Side-chain substitutions in a minibinder against a Glomeraceae kinase-like protein

The target is a kinase-like domain-containing protein from Glomeraceae, and the sequence considered here may be a single domain of it.

Target sequence: MAPEVLRGKSYTPASDIYSFSMIMWEFTSGVTPFNNRAHDVQLSLSICKGERPEIIKNTPQCYVDLMKKCWDENPLKRPSSKEVLNIIENWVFFSGKGEVEDISEVLWNL

Starting binder, 64 residues: MLSIMERVKIKIKKKFGKIPIIIKKIIYDPKSSKKEIKKAFFAIIVILYLMIKELYEELKKEQN

Backbone model:
Amino acid sequence: MAPEVLRGKSYTPASDIYSFSMIMWEFTSGVTPFNNRAHDVQLSLSICKGERPEIIKNTPQCYVDLMKKCWDENPLKRPSSKEVLNIIENWVFFSGKGEVEDISEVLWNL
Amino acid sequence: MLSIMERVKIKIKKKFGKIPIIIKKIIYDPKSSKKEIKKAFFAIIVILYLMIKELYEELKKEQN
Repeated sequence: MAPEVLRGKSYTPASDIYSFSMIMWEFTSGVTPFNNRAHDVQLSLSICKGERPEIIKNTPQCYVDLMKKCWDENPLKRPSSKEVLNIIENWVFFSGKGEVEDISEVLWNL
Repeated sequence: MLSIMERVKIKIKKKFGKIPIIIKKIIYDPKSSKKEIKKAFFAIIVILYLMIKELYEELKKEQN
């Protein structure tokens, strides 16, 4: 949950981008963020002070860079959903051209 | 009350089931080749693409 929402503000597009970054982290770690800690007032205060999940070893740098932008403390510094979409579209359609068919077959035939 | 991103997460999970769990097992398996790990990350990126696309479309609806 985004720091400003923990402080009592309503959900916004920027708070949804923060939530997207937590999903990005969960996919790299295999666990939910802060799963080793009680989800209480102390964790909420720590997140509001800037605590973020630890970057997982061997995560591609472009993935790390986007994830950190999306979980910025300042909602105004977070990218819009359109900006994130454009970045990830590049990852899907330009970095994997030679292997796109293999991945699609795995995803759709499971 | 669920955020838009939580609704998107639920929708994508219904579509892909256990695929993210299988992908994570490949990434963390010390026997996985570099090629297998790259394919697993690409599958994650495709799922993330579908999620952010759905979020973008839902946010567009609310601006109207």

The site is largely helical. Target Phe20, Ile23, Met24, Phe27, Tyr63, Leu85 and Val92 offer a hydrophobic surface, accompanied by acidic Asp16 and Glu26, against which the binder lays two helices. All structures and outcomes are computed rather than measured, with each effect derived by comparing predicted interfaces. Every variant substitutes binder residues in the best design so far, called the reference, and is compared with it.

1. Following Phe41→Trp, predicted binding is enhanced. On the second helix, phenylalanine meets only target Pro60, whereas tryptophan also reaches target Thr28 and Tyr63. The broader ring probably covers this patch better. Binder Lys53 gains contact with target Leu85, although binder Lys9 loses its salt bridge to target Glu26. Trp41 is carried forward.

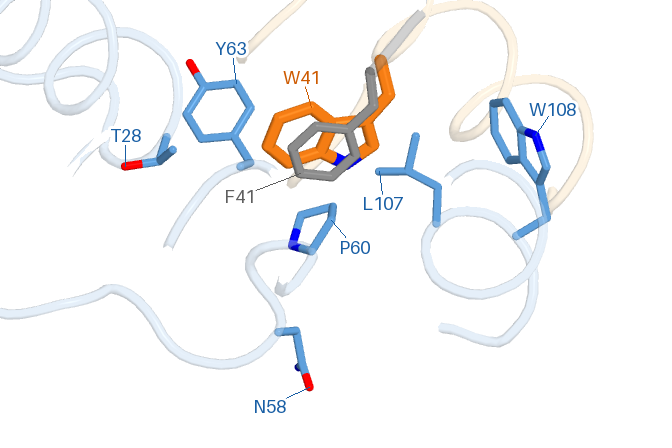
Phe41→Trp beside target Thr28, Pro60 and Tyr63, with the old side chain gray, the new one orange and target residues blue. The close-ups each come from a single predicted structure, whose polar contacts are dashed; the text follows the consensus of the predictions, so the two can differ.

2. Modelling of Ile12→Tyr places it above the reference. Neither side chain at this first-helix position holds a steady contact with the target, and binder Tyr28 loses its packing against target Thr28, so the contacts do not explain the gain. Tyr12 is retained.

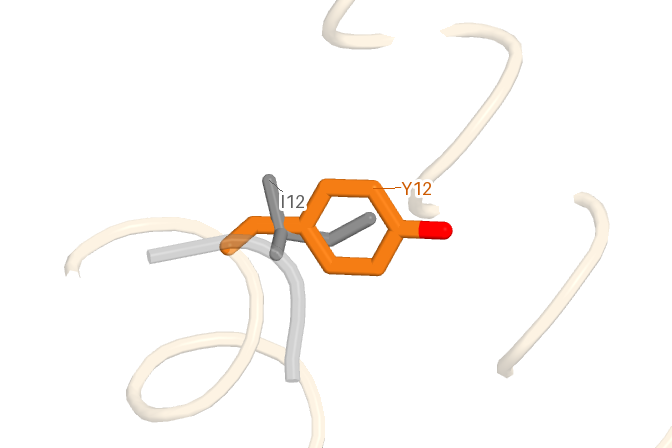
Ile12→Tyr, with no target residue near enough to be drawn.

3. With Met1→Pro, predicted binding stays where it was. Both residues merely graze target Tyr11, which suggests that the terminal side chain contributes little. The reference is unchanged.

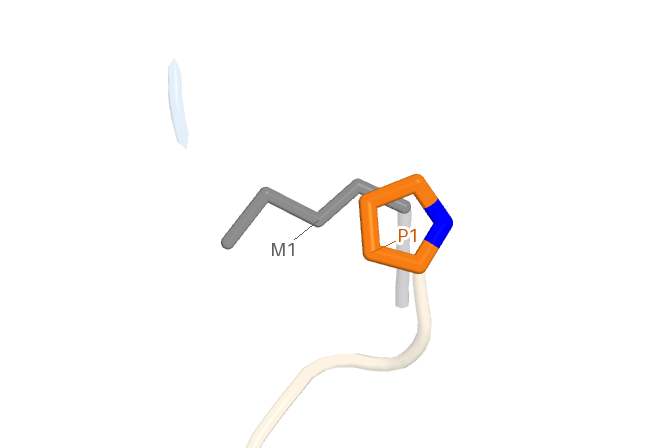
Met1→Pro, with no target residue within drawing range.

4. For the Ser3→Ile variant, the computed strength of binding shrinks. This loop position rests against target Tyr11 either way, and binder Ile4 even gains a backbone hydrogen bond to target Asp16. The contacts leave the decline unexplained, though a small polar residue may better suit the acidic neighbourhood. Ser3 stays.

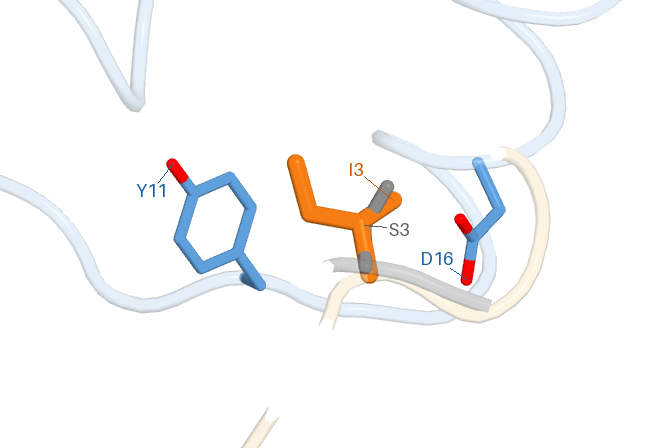
Ser3→Ile beside target Tyr11 and Asp16.

5. Given Lys38→Asp + Ile45→Met + Ile47→Tyr + Met51→Phe, the binder is expected to bind worse. Along its second helix, position 38 loses its hydrogen bond and packing with target Trp108, and position 45 trades target Tyr63 and Ile103 for Pro60. Positions 47 and 51 both leave target Phe27, while binder Met5 loses its backbone hydrogen bond to target Asp16. The interface appears to rearrange, but no single substitution can be blamed, and none is kept.

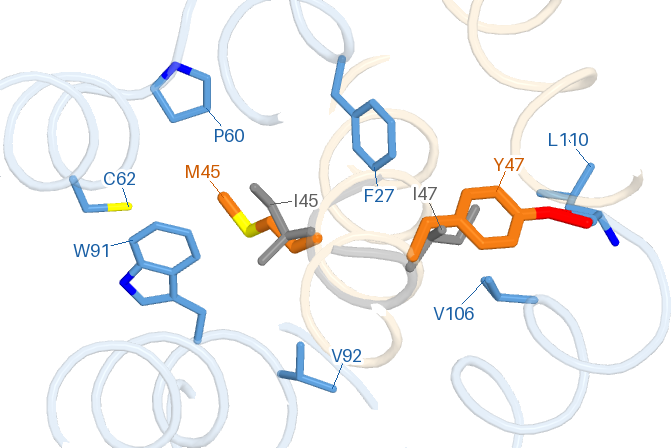
Ile45→Met and Ile47→Tyr among target Phe27, Pro60, Trp91, Val106 and Leu110, with the old binder superposed on the new pose.

6. Following Tyr28→His, predicted binding is essentially unaltered. Histidine preserves the hydrogen bond from the first helix to the backbone of target Thr28 but gives up packing against target Ile56, which seems dispensable. The reference keeps Tyr28.

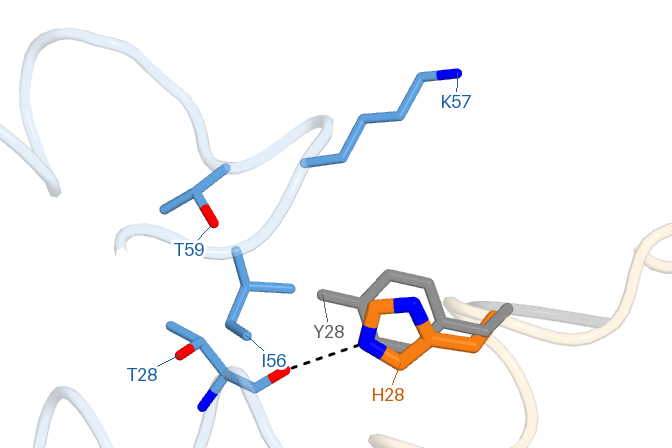
Tyr28→His beside target Thr28, Ile56 and Lys57.

7. Modelling of Leu48→Ser places it below the reference. From the middle of the second helix, leucine nestles among target Phe20, Met24, Phe27 and Tyr63. Serine offers only a hydrogen bond to that tyrosine, which also loses contact with binder Trp41. The polar bond presumably cannot repay the lost hydrophobic burial, and Leu48 stays.

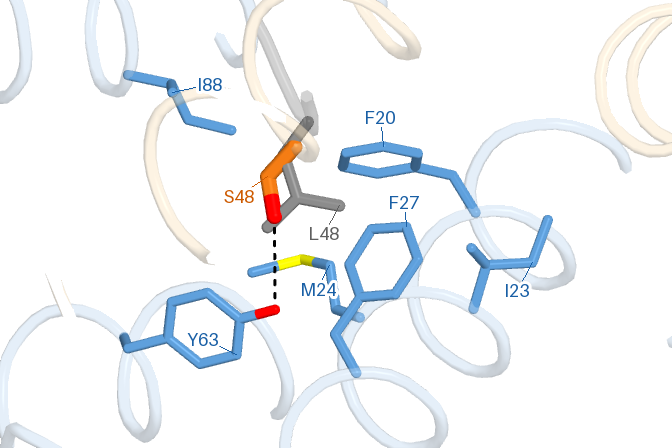
Leu48→Ser among target Phe20, Met24, Phe27 and Tyr63.

8. With Trp41→Phe, predicted binding gets worse. The smaller ring holds target Thr59 and Pro60 but releases Thr28 and Tyr63, and binder Lys38 no longer lies against target Trp108. This reversal of variant 1 supports the inference that reach across the patch matters. Trp41 remains.

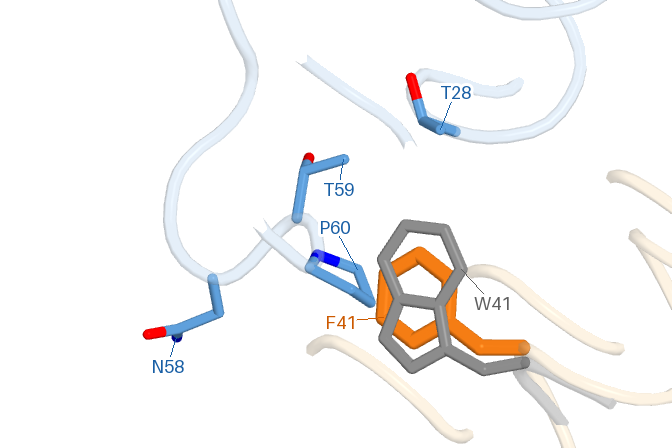
Trp41→Phe beside target Thr28, Thr59 and Pro60, with the old binder superposed on the new pose.

9. For the Ile52→Val variant, the modelled strength of binding persists. Valine, one carbon smaller, loses target Ser81 but still meets target Phe20, Val84 and Leu85. These hydrophobic partners probably matter most to this second-helix position. The substitution is not adopted.

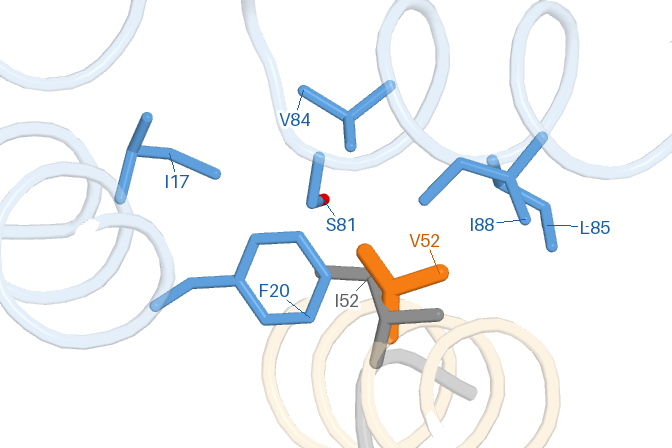
Ile52→Val among target Phe20, Ser81, Val84 and Leu85.

10. Given Ile44→Trp, the binder is expected to bind much as before. Tryptophan keeps target Phe27 and adds target Ile23 and Tyr63, donating or sharing a hydrogen bond with the latter. Other binder residues gain contact with target Phe27, but binder Pro20 and Ile47 lose it, and Trp41 leaves target Thr28. Gains and losses may cancel, and Ile44 stays.

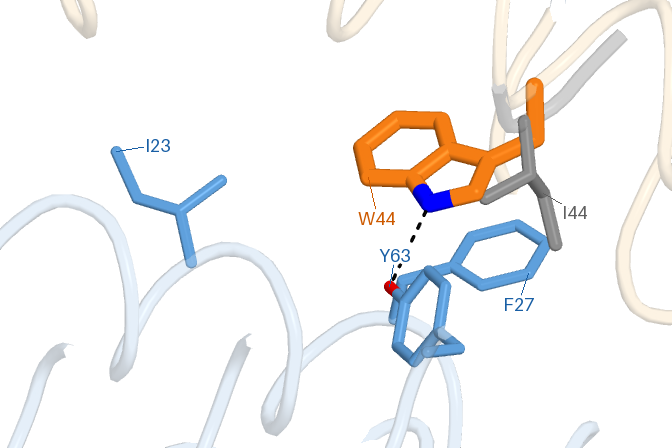
Ile44→Trp beside target Ile23, Phe27 and Tyr63.

11. Following Trp41→Thr, predicted binding is reduced. Where tryptophan spans target Thr28, Thr59, Pro60 and Tyr63, threonine makes no lasting contact, probably because it is too short. New contacts elsewhere, with target Ile103 and Leu107, apparently fail to compensate. The reference stands.

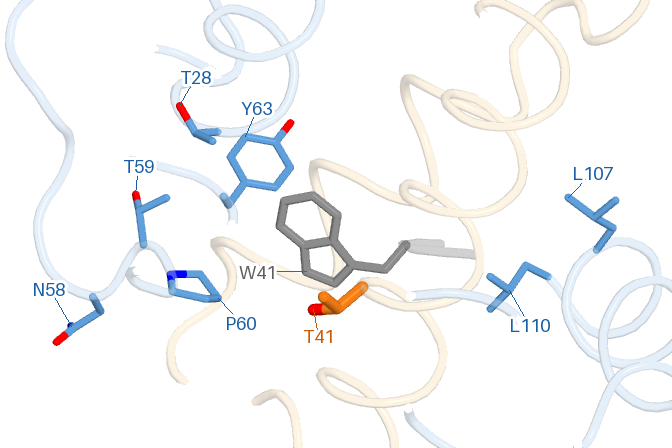
Trp41→Thr beside target Thr28, Thr59, Pro60 and Tyr63.

12. Modelling of Lys13→Leu + Tyr28→His + Trp41→Phe + Tyr49→Arg places it level with the reference. Position 13 loses its salt bridge to target Glu26, while His28 maintains the tyrosine's contacts. Arg49 keeps target Glu89 and Val92 but exchanges Leu85 and Phe93 for Ile88. Unlike in variant 8, Phe41 reaches target Thr28 and Tyr63, which may explain why it is tolerated here, although the individual effects cannot be separated. The set is not adopted.

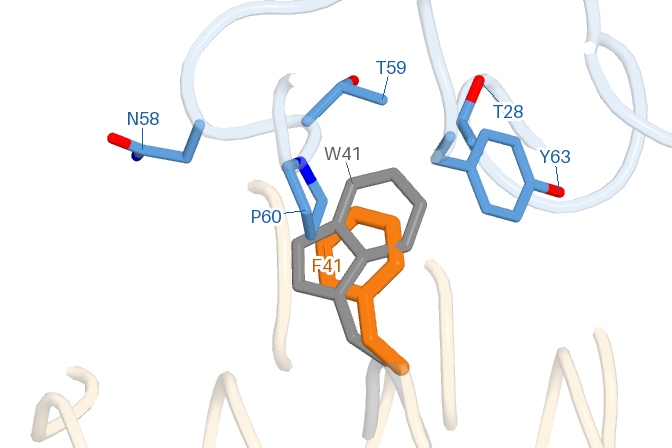
Trp41→Phe among target Thr28, Asn58, Thr59, Pro60 and Tyr63, with the old binder superposed on the new pose.

13. With Lys38→Ile, predicted binding holds steady. Lysine lies against target Trp108 and hydrogen-bonds to its backbone, whereas isoleucine touches target Leu110 instead. Either the exchange is even or this end of the target contributes little. Lys38 stays.

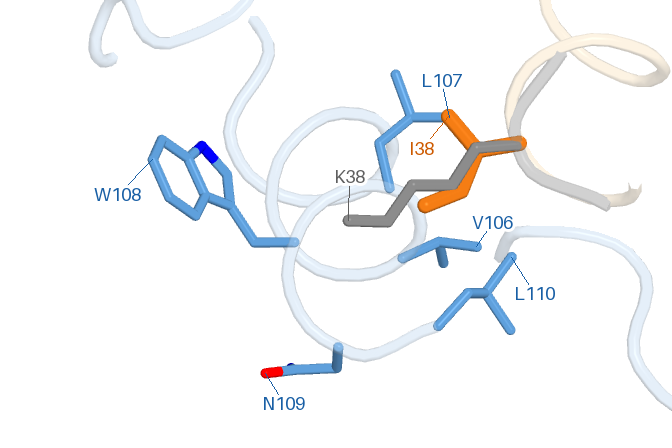
Lys38→Ile beside target Trp108, Asn109 and Leu110.

14. For the Lys34→Leu variant, the computed strength of binding is maintained. Neither residue, early in the second helix, engages the target consistently, so removing the charge plausibly costs nothing. The reference is unchanged.

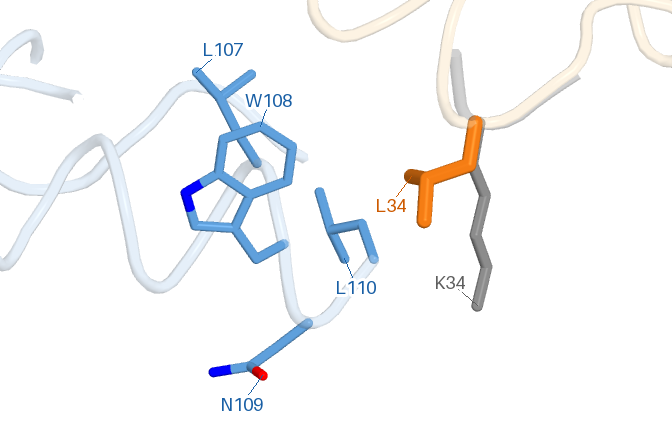
Lys34→Leu with target Leu107, Trp108, Asn109 and Leu110.

15. Given Met5→Glu, the binder is expected to bind far worse. Near the start of the first helix, methionine lies against target Asp16, Ser19, Phe20 and Ile23 and makes a backbone hydrogen bond with that aspartate. Glutamate retains only target Ser19. It probably both forfeits hydrophobic packing and brings a repelling charge close to target Asp16. Met5 is kept.

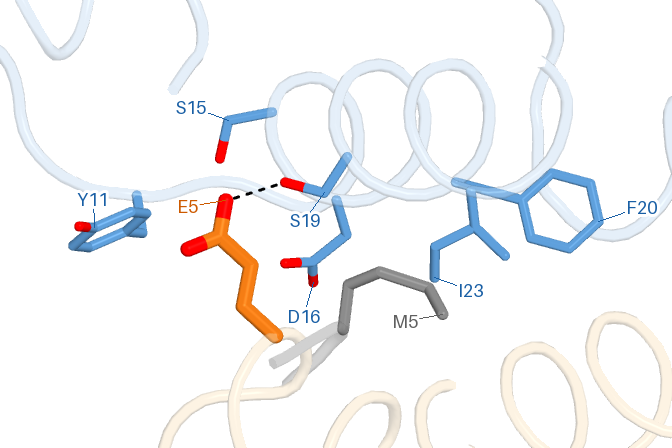
Met5→Glu among target Asp16, Ser19, Phe20 and Ile23.

16. Following Met1→Pro + Lys13→Leu + Ile23→Ser + Tyr28→His, predicted binding is enhanced. Leu13 replaces the salt bridge to target Glu26 with packing against target Phe27, and binder Tyr49 gains target Ile88. Pro1 still only brushes target Tyr11, binder position 23 remains without a steady partner, and His28 loses the hydrogen bond to target Thr28. The added hydrophobic contact is a plausible cause, since Pro1 and His28 are each neutral alone. However, Leu13 makes no such contact in variant 12, and neither it nor Ser23 is tested singly. All four are carried forward.

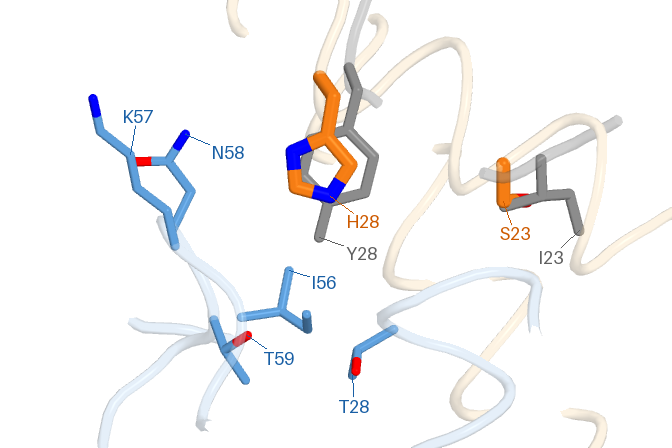
Tyr28→His and Ile23→Ser with target Thr28, Ile56 and Lys57.

17. Modelling of Ile4→Lys + Leu13→Tyr + Lys38→Glu + Tyr56→Met places it level with the reference. Lys4 only skims target Asp16, as isoleucine does, and Glu38 loses a marginal contact with target Asn109. Tyr13 keeps target Phe27 and adds a hydrogen bond to target Glu26, while Met56 preserves packing against target Ser81, Lys82 and Leu85. The largely conserved packing may account for the tie, and the set is not adopted.

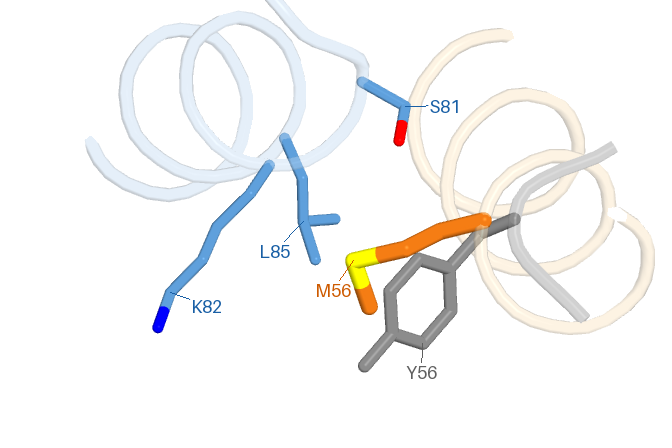
Tyr56→Met beside target Ser81, Lys82 and Leu85.

The best design overall is variant 16, which is predicted to bind far better than the start and has a confidently modelled interface. It carries Met1→Pro + Ile12→Tyr + Lys13→Leu + Ile23→Ser + Tyr28→His + Phe41→Trp.

Final sequence: PLSIMERVKIKYLKKFGKIPIISKKIIHDPKSSKKEIKKAWFAIIVILYLMIKELYEELKKEQN

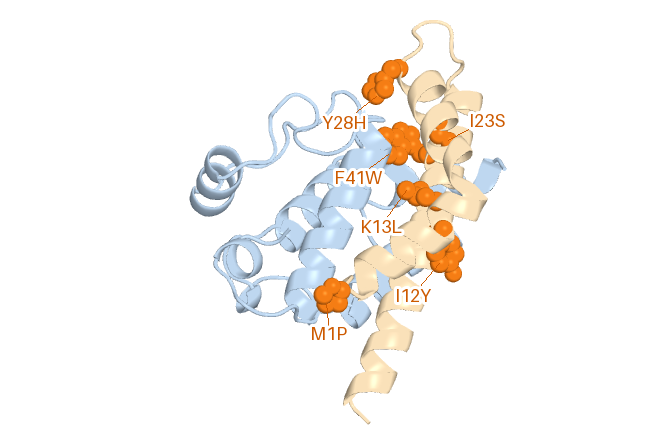
The final complex, with the target pale blue, the binder pale orange and side chains that differ from the start as orange spheres.

The predictions favor a hydrophobic binder face with three clear anchors. Met5 sits against target Phe20 and Ile23, Leu48 lies among target Phe20, Met24, Phe27 and Tyr63, and a large aromatic at position 41, preferably tryptophan, spans target Thr28 to Tyr63. Around them, binder positions 13, 44, 47 and 51 cover target Phe27 with nonpolar side chains, and positions 49, 52 and 56 cover target Leu85. This surrounding layer has some latitude, accepting Trp44 or Val52. The predictions also favor binder Tyr12, for no evident structural reason, and are largely indifferent to the single substitutions at positions 1, 28, 34 and 38. They disfavor isoleucine at position 3, the combined replacement tried at 38, 45, 47 and 51, small polar residues at 41 or 48 and, above all, an acidic side chain at position 5.